# Exploring a minibinder against a PaREP1 family protein

The starting design is a helical minibinder of 84 residues, modelled lying against the helices of its target, a PaREP1 family protein from Sulfolobaceae. All structures and binding outcomes here are predictions, with no affinity measurements behind them.

Starting design: MFSFFGLSSSEKKKKIAKEFLRILKNNPLSSFSRKELKKELAQLFFNAVDESILKEFREGASPEDKKLVKKVLHEIMEDFDDED

Target: MTRNKAKSLLINSVRRVKISLFYLESGFIDEARKEIQKSWREVISALLILNLYSIVEDNKDREIIHYSVPRSKIFSISKSLEDRGYKDLVKISSMYFSSLQELPKSEIKVLISALADEEIMHIKEWFSEIWDEKLDEMLNEVKIRR

Predicted complex (target, then binder):
Amino acid sequence: MTRNKAKSLLINSVRRVKISLFYLESGFIDEARKEIQKSWREVISALLILNLYSIVEDNKDREIIHYSVPRSKIFSISKSLEDRGYKDLVKISSMYFSSLQELPKSEIKVLISALADEEIMHIKEWFSEIWDEKLDEMLNEVKIRR
Amino acid sequence: MFSFFGLSSSEKKKKIAKEFLRILKNNPLSSFSRKELKKELAQLFFNAVDESILKEFREGASPEDKKLVKKVLHEIMEDFDDED
Repeated sequence: MTRNKAKSLLINSVRRVKISLFYLESGFIDEARKEIQKSWREVISALLILNLYSIVEDNKDREIIHYSVPRSKIFSISKSLEDRGYKDLVKISSMYFSSLQELPKSEIKVLISALADEEIMHIKEWFSEIWDEKLDEMLNEVKIRR
Repeated sequence: MFSFFGLSSSEKKKKIAKEFLRILKNNPLSSFSRKELKKELAQLFFNAVDESILKEFREGASPEDKKLVKKVLHEIMEDFDDED
């Protein structure tokens, strides 16, 4: 059950990268921003689920996390996961928080692309334990663009 | 660097993009409440439609077609969110 939920979130996060880049290139900037933001929350949530018993001590807190990771918790969870060896999560979460700000369209477009590039670069390594051929095919379709 | 082998498969992918748009145009949004049709469109977009197809779509599609694709993708992702 838990690994199935993490796998589902991972698949959706890759889907959202592709959609975000399609929206960005099509001129739908606000929609692209929302999709990459959701993608990052899904990545952090999936990683947390895979590491739940190592990071979260209280069973009640573990149960809550299965439903969603609050925006206010993303930075602290990123730090805990990075301490476990998941590279660059704090940096990328800082980029995620920057994307929540009201920025000029030229700046937000660059930031969306940078967030997508960071996910594309790392996501296979972060999720090597549950990575499969279907995910690899989906990611390769996105990488060809890049 | 991409090889010329990628170029040899581009004709298949162009046919897939044409079929994707044909399905969207011939099936009003009310028909997209059918779970099977949305699954087929999702499979095409996420597993067969690549950047060369998306570039041709962006350069050649009307604003109406772009908005239609955006709306369908939004509904597909909402369906995936509801499954979780």

Binder helices 2, 3 and 4 surround target F22 with F45, L54, F57, V69 and L73. Nearby, binder F46 and M77 cover target R15 and I19. Salt bridges join binder E51 to target R145, binder K70 to target E31, and binder D81 to target R16.

Each mutant is made from, and compared with, the best design so far, called the reference. Residues belong to the binder unless labelled as the target's.

## S10->K and E51->M

Q: What do S10->K in helix 1 and E51->M in helix 3 do?

A: The mutant is expected to be a stronger binder and becomes the reference. Position 51 trades its salt bridge with target R145 for packing against target K18 and V142, while D50 gains target I144 and L73 gains target Y23. Position 10 makes no lasting contact either way. Methionine's nonpolar packing is a plausible cause, though neither change is tested alone.

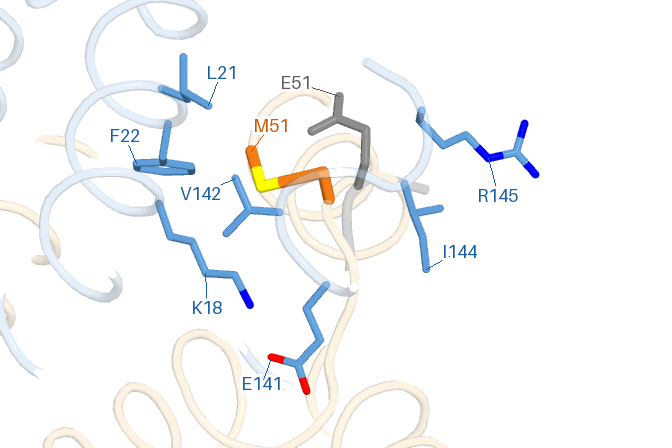
E51->M, with the old side chain gray, the new one orange, and target residues including K18, V142 and R145 blue. Only one of the repeated predictions is pictured each time, with dashes for its possible hydrogen bonds; some don't hold up in repeat predictions, and the text doesn't count them.

## K70->R

Q: How does K70->R in helix 4 fare?

A: It is predicted to be severely damaging. Like lysine, arginine lies against target Y23 and F28 and forms a salt bridge with target E31, so the contacts do not explain the drop.

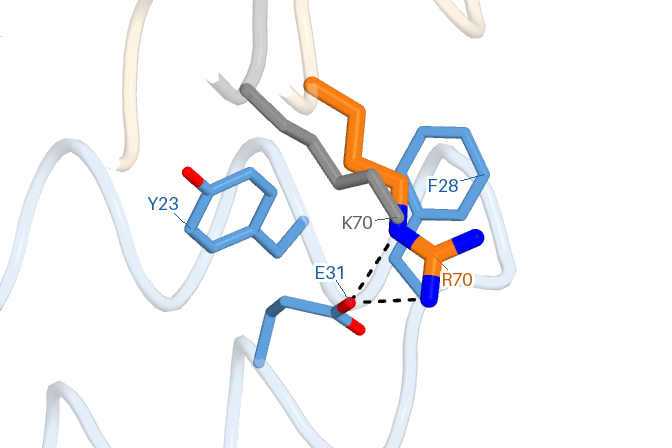
K70->R beside target Y23, F28 and E31.

## F57->N

Q: What follows from F57->N in helix 3?

A: A far weaker binder is expected. F57 rests against target F22, whereas the mutant cannot be placed reliably on the target. A small polar amide probably cannot replace the contact between two aromatic rings.

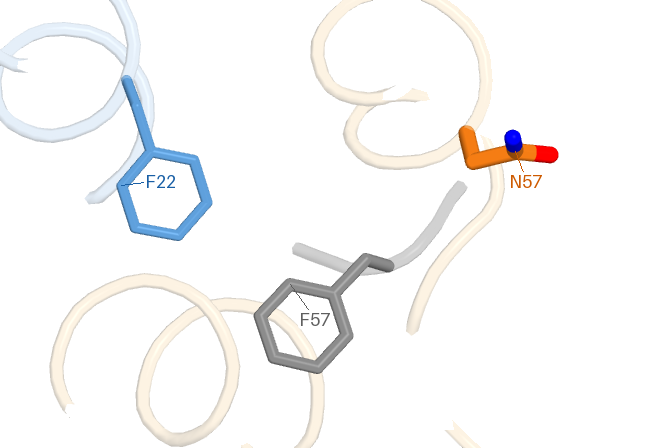
F57->N overlaid on the reference pose, beside target F22.

## V49->G

Q: What happens with V49->G, in the loop between helices 2 and 3?

A: This change is predicted to be advantageous and is carried forward. Both residues hydrogen-bond to target K18 through the backbone, which needs no side chain. Glycine may let the loop turn with less strain, although the contacts themselves show no cause.

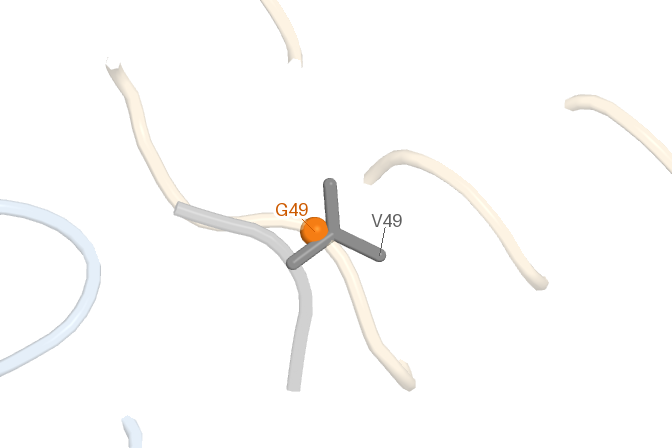
V49->G, with no target residue near enough to draw.

## K70->Y and F80->I

Q: How do K70->Y and F80->I, both in helix 4, affect the design?

A: Together they are predicted to be very damaging. Tyrosine adds a hydrogen bond to target E35 but gives up target F28 and the salt bridge to target E31. Isoleucine only grazes target N12 and R15, where phenylalanine lies against the arginine. V69 and L73 also lose target F22, suggesting that the helix shifts, and either change could be responsible.

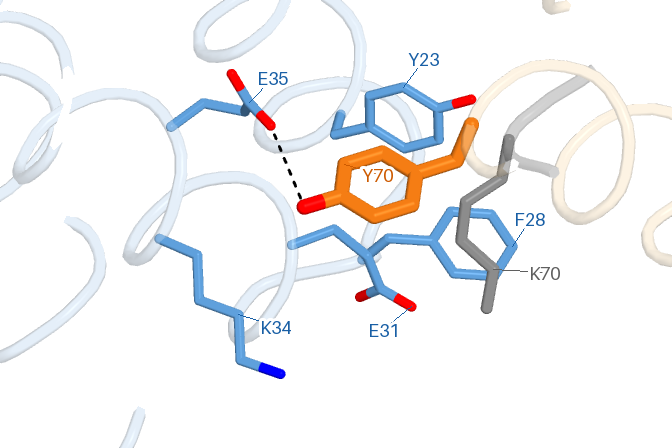
K70->Y among target Y23, F28, E31 and E35.

## V69->F and E83->K

Q: What about V69->F in helix 4 with E83->K in the tail?

A: The mutant is expected to be a much weaker binder, and its placement is uncertain. In the reference, V69 meets target F22 and E83 has no stable partner. A bulky ring may crowd the cluster around target F22, though the charge reversal could also matter.

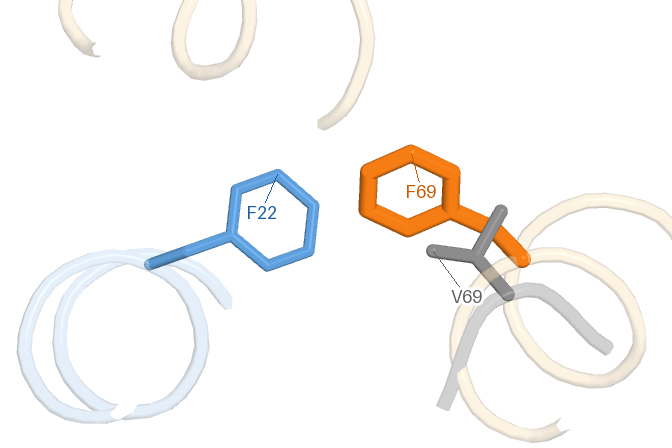
V69->F superimposed on the reference pose, near target F22.

## L54->H and K67->H

Q: What comes of L54->H in helix 3 plus K67->H in helix 4?

A: The pair is predicted to be highly damaging. H54 keeps leucine's contact with target K18 and adds target F22, while position 67 only brushes target F28 before and after. The contacts give no clear reason, but burying a more polar ring at 54 may be costly.

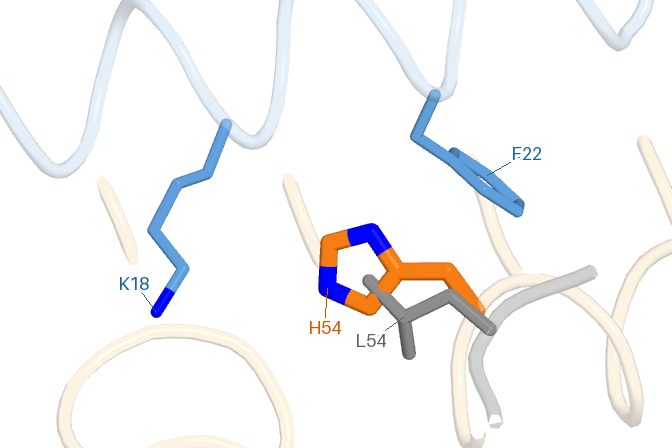
L54->H next to target K18 and F22.

## G49->A and M77->F

Q: How does the design respond to G49->A in the loop and M77->F in helix 4?

A: A weaker binder is expected. Alanine retains the backbone bond to target K18, and phenylalanine covers target R15, R16 and I19 as methionine does. F45 and L73 even gain contact with target I19. Lost loop freedom or a stiffer side chain at 77 might outweigh those gains.

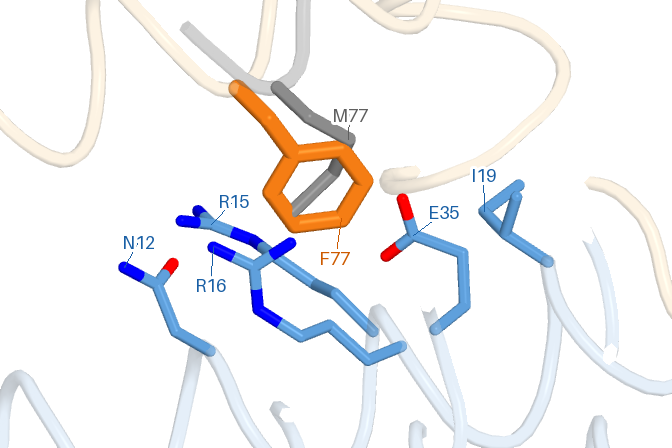
M77->F facing target R15, R16 and I19.

## F80->Y

Q: What does F80->Y in helix 4 do by itself?

A: It is predicted to be tolerated, with about the same binding, so the reference stays. Either ring lies along target R15, and the added hydroxyl seems to contribute little.

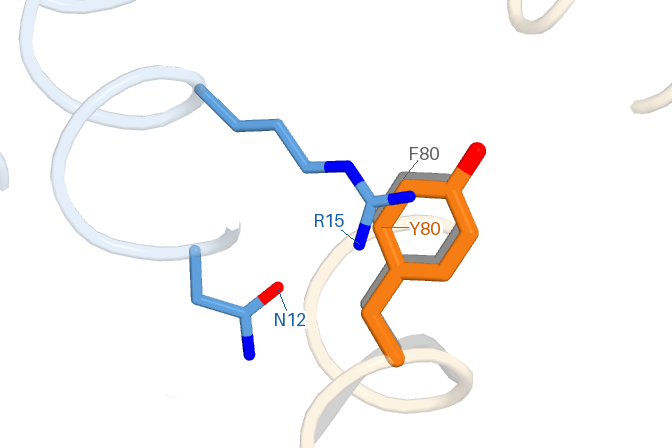
F80->Y near target N12 and R15.

## A48->V and D81->E

Q: What results from A48->V in helix 2 and D81->E in helix 4?

A: A stronger binder is expected, and both changes enter the reference. Glutamate keeps the salt bridge to target R16, loses aspartate's hydrogen bond to target N12, and remains near the like charge of target E42. Position 48 goes from skimming target E141 to having no lasting contact. These contacts leave the gain unexplained, although glutamate generally suits a helix better than aspartate.

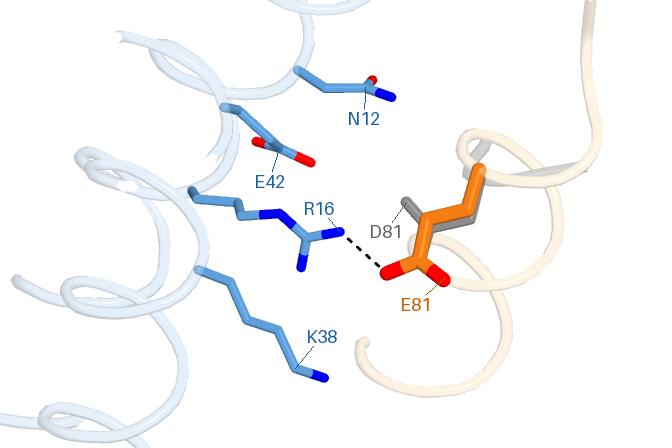
D81->E with target N12, R16, K38 and E42.

## L54->I and F80->Y

Q: How does L54->I fare alongside F80->Y?

A: The combination is predicted to be neutral and is not kept. Isoleucine holds on to target K18 and adds target F22, and tyrosine stays on target R15. M51 and S52 gain backbone hydrogen bonds with target I144, a reminder that extra contacts need not improve predicted binding.

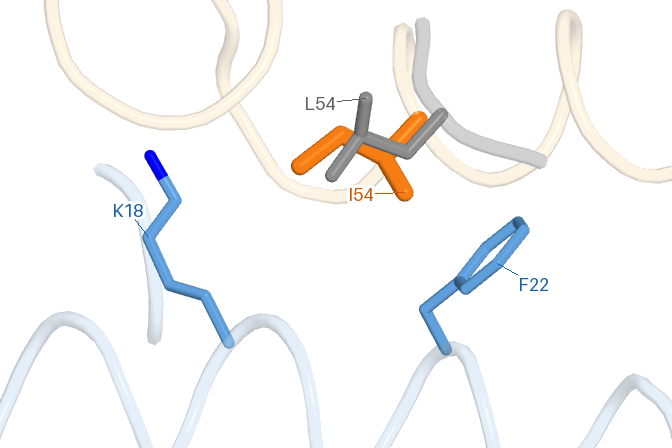
L54->I beside target K18 and F22.

## D50->S and K55->F

Q: What is the effect of D50->S in the loop with K55->F in helix 3?

A: This mutant is expected to bind far more weakly, and no dependable bound arrangement emerges. In the reference, D50 sits against target E141 and I144, while K55 has no regular partner. This pair alone cannot show which change matters more.

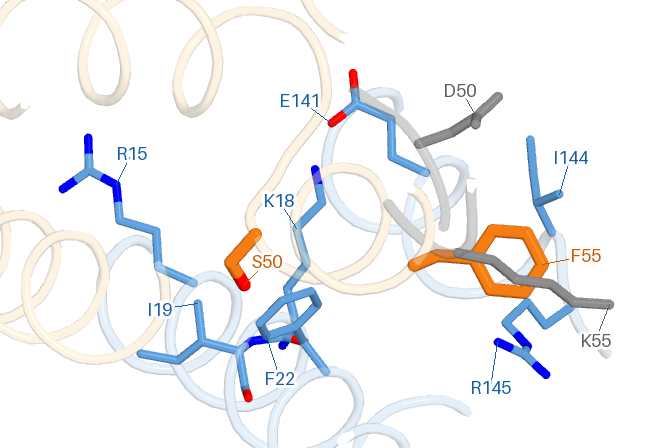
D50->S and K55->F overlaid on the reference pose, with target residues including F22, E141, I144 and R145.

## K70->R and F80->Y

Q: What happens when K70->R accompanies F80->Y?

A: Predicted binding is essentially unchanged, and the reference stands. Both positions keep their partners, and K67 gains contact with target F28. The earlier penalty for arginine does not recur, but both the reference and the accompanying change differ, so the reason is unclear.

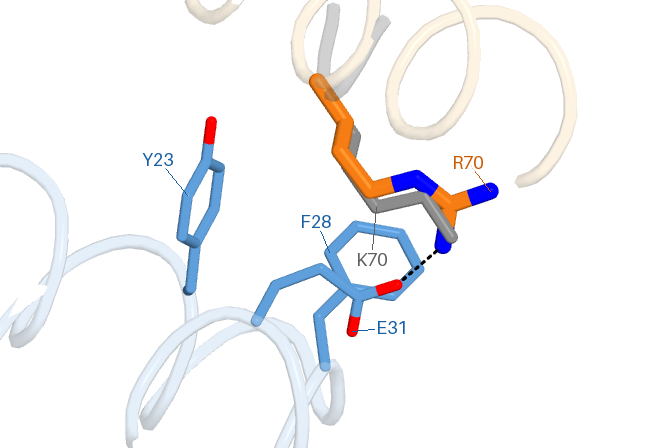
K70->R against target Y23, F28 and E31.

## A61->L and K70->R

Q: And if K70->R comes with A61->L, in the loop after helix 3?

A: The two are predicted to be tolerated, without a gain, and are not carried forward. Leucine just reaches target F22, where alanine has no lasting contact, and arginine preserves lysine's interactions. K67 picks up target F28 and D84 hydrogen-bonds to target S8, to no evident benefit.

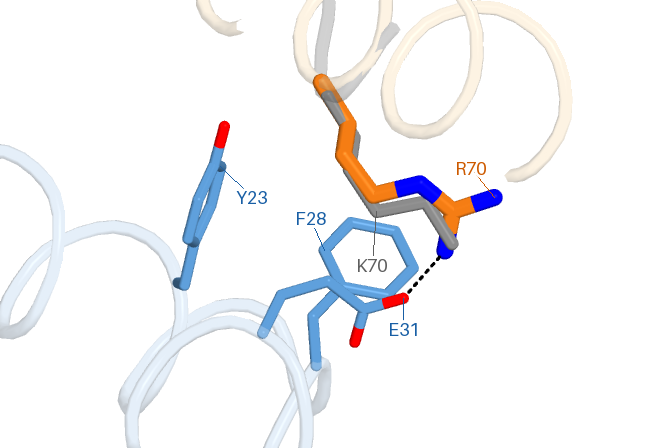
K70->R with neighbouring target residues Y23, F28 and E31.

## F45->W and M77->D

Q: What do F45->W in helix 2 and M77->D in helix 4 bring?

A: They are predicted to be severely damaging, leaving the binder without a reliable position. F45 normally touches target F22 and bonds to target K18 through its backbone, while M77 spans target R15, R16 and I19. Tryptophan may be too large, and aspartate, despite the nearby arginines, probably makes a poor cover for the target's isoleucine.

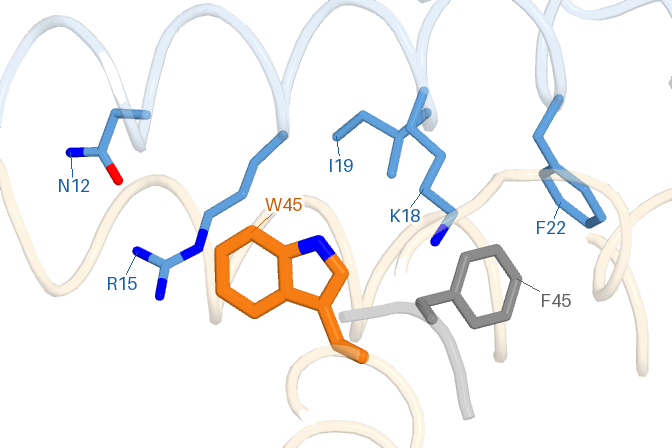
F45->W superimposed on the reference pose, near target K18, I19 and F22.

## F45->V and H74->I

Q: How about F45->V combined with H74->I in helix 4?

A: Much weaker binding is expected, and the modelled complex is too uncertain to interpret. Valine may be too short to reach target F22 as F45 does. H74 has only a glancing contact with target Y23, but its replacement could share the blame.

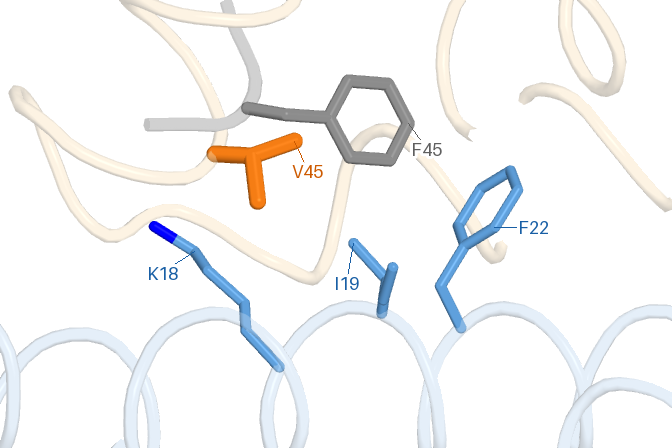
F45->V placed on the reference pose, beside target K18, I19 and F22.

## F45->W and R58->H

Q: What does F45->W do together with R58->H in helix 3?

A: The result is expected to be a far weaker binder, with no trustworthy placement. R58 extends across target F22, E25 and S26, so both changes alter neighbours of target F22. Every mutant replacing F45 fares badly, which suggests that phenylalanine fits closely, though none changes it alone.

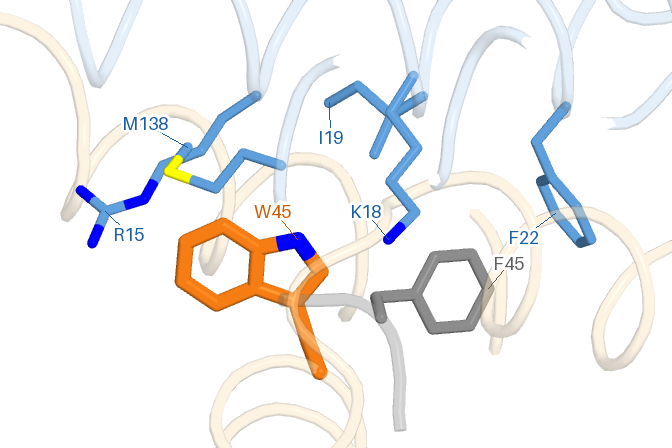
F45->W overlaid on the reference pose, with target K18, F22 and M138 among its neighbours.

## D50->S

Q: How does D50->S behave on its own?

A: It is predicted to be damaging, though less so than when paired with K55->F. Serine makes a backbone hydrogen bond to target E141 in place of aspartate's packing against target E141 and I144. K13 also loses its salt bridge to target E141, so aspartate may help organise this edge of the interface.

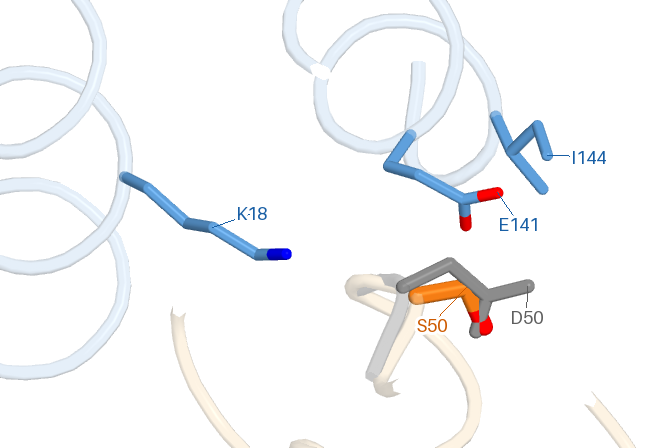
D50->S near target K18, E141 and I144.

## K55->F

Q: What does K55->F do on its own?

A: A much weaker binder is expected, even though phenylalanine reaches target E25 and R145, where lysine has no lasting contact. An aromatic ring may suit this charged patch poorly. This change could account for much of the loss predicted when it accompanies D50->S.

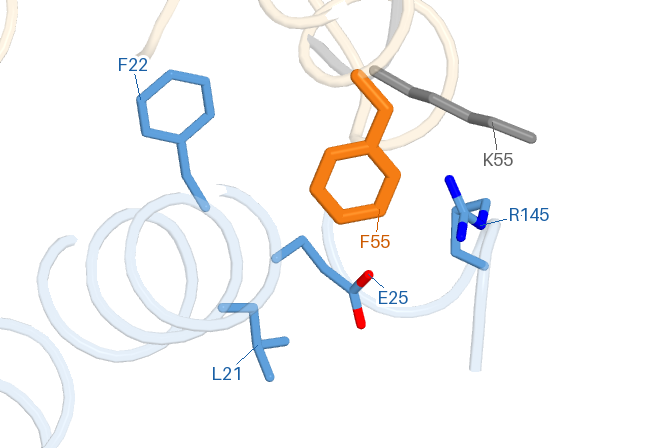
K55->F beside target L21, F22, E25 and R145.

## The resulting design and what the target wants

The best design carries S10->K, A48->V, V49->G, E51->M and D81->E. It is expected to be a far stronger binder than the start, and its interface is modelled with confidence.

Final design: MFSFFGLSSKEKKKKIAKEFLRILKNNPLSSFSRKELKKELAQLFFNVGDMSILKEFREGASPEDKKLVKKVLHEIMEDFEDED

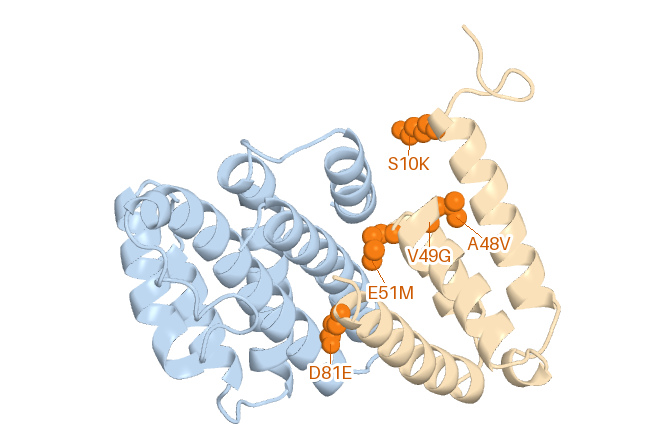
The final complex, with the target pale blue, the binder pale orange and the side chains that differ from the start as orange spheres.

The predictions favor a close-fitting nonpolar cluster around target F22, made of F45, F57, V69 and L73 with R58 alongside. The evidence is most direct for F57. F46 and M77 extend this surface over target R15 and I19. Leucine or isoleucine appears to suit position 54, and phenylalanine or tyrosine position 80.

Near target K18 and the target's C-terminal stretch, they favor glycine at 49, aspartate at 50 and methionine at 51, the last tested only together with K10. Salt bridges border the interface: K13 with target E137 and E141, K70 with target E31, and E81, introduced together with V48, with target R16. Lysine is the safer choice at 70, since mutants with arginine range from neutral to much worse.

The predictions argue against asparagine at 57, serine at 50 and phenylalanine at 55. Less directly, paired changes warn against resizing F45 or V69, placing polar residues at 54 or 77, and removing the charge at 70.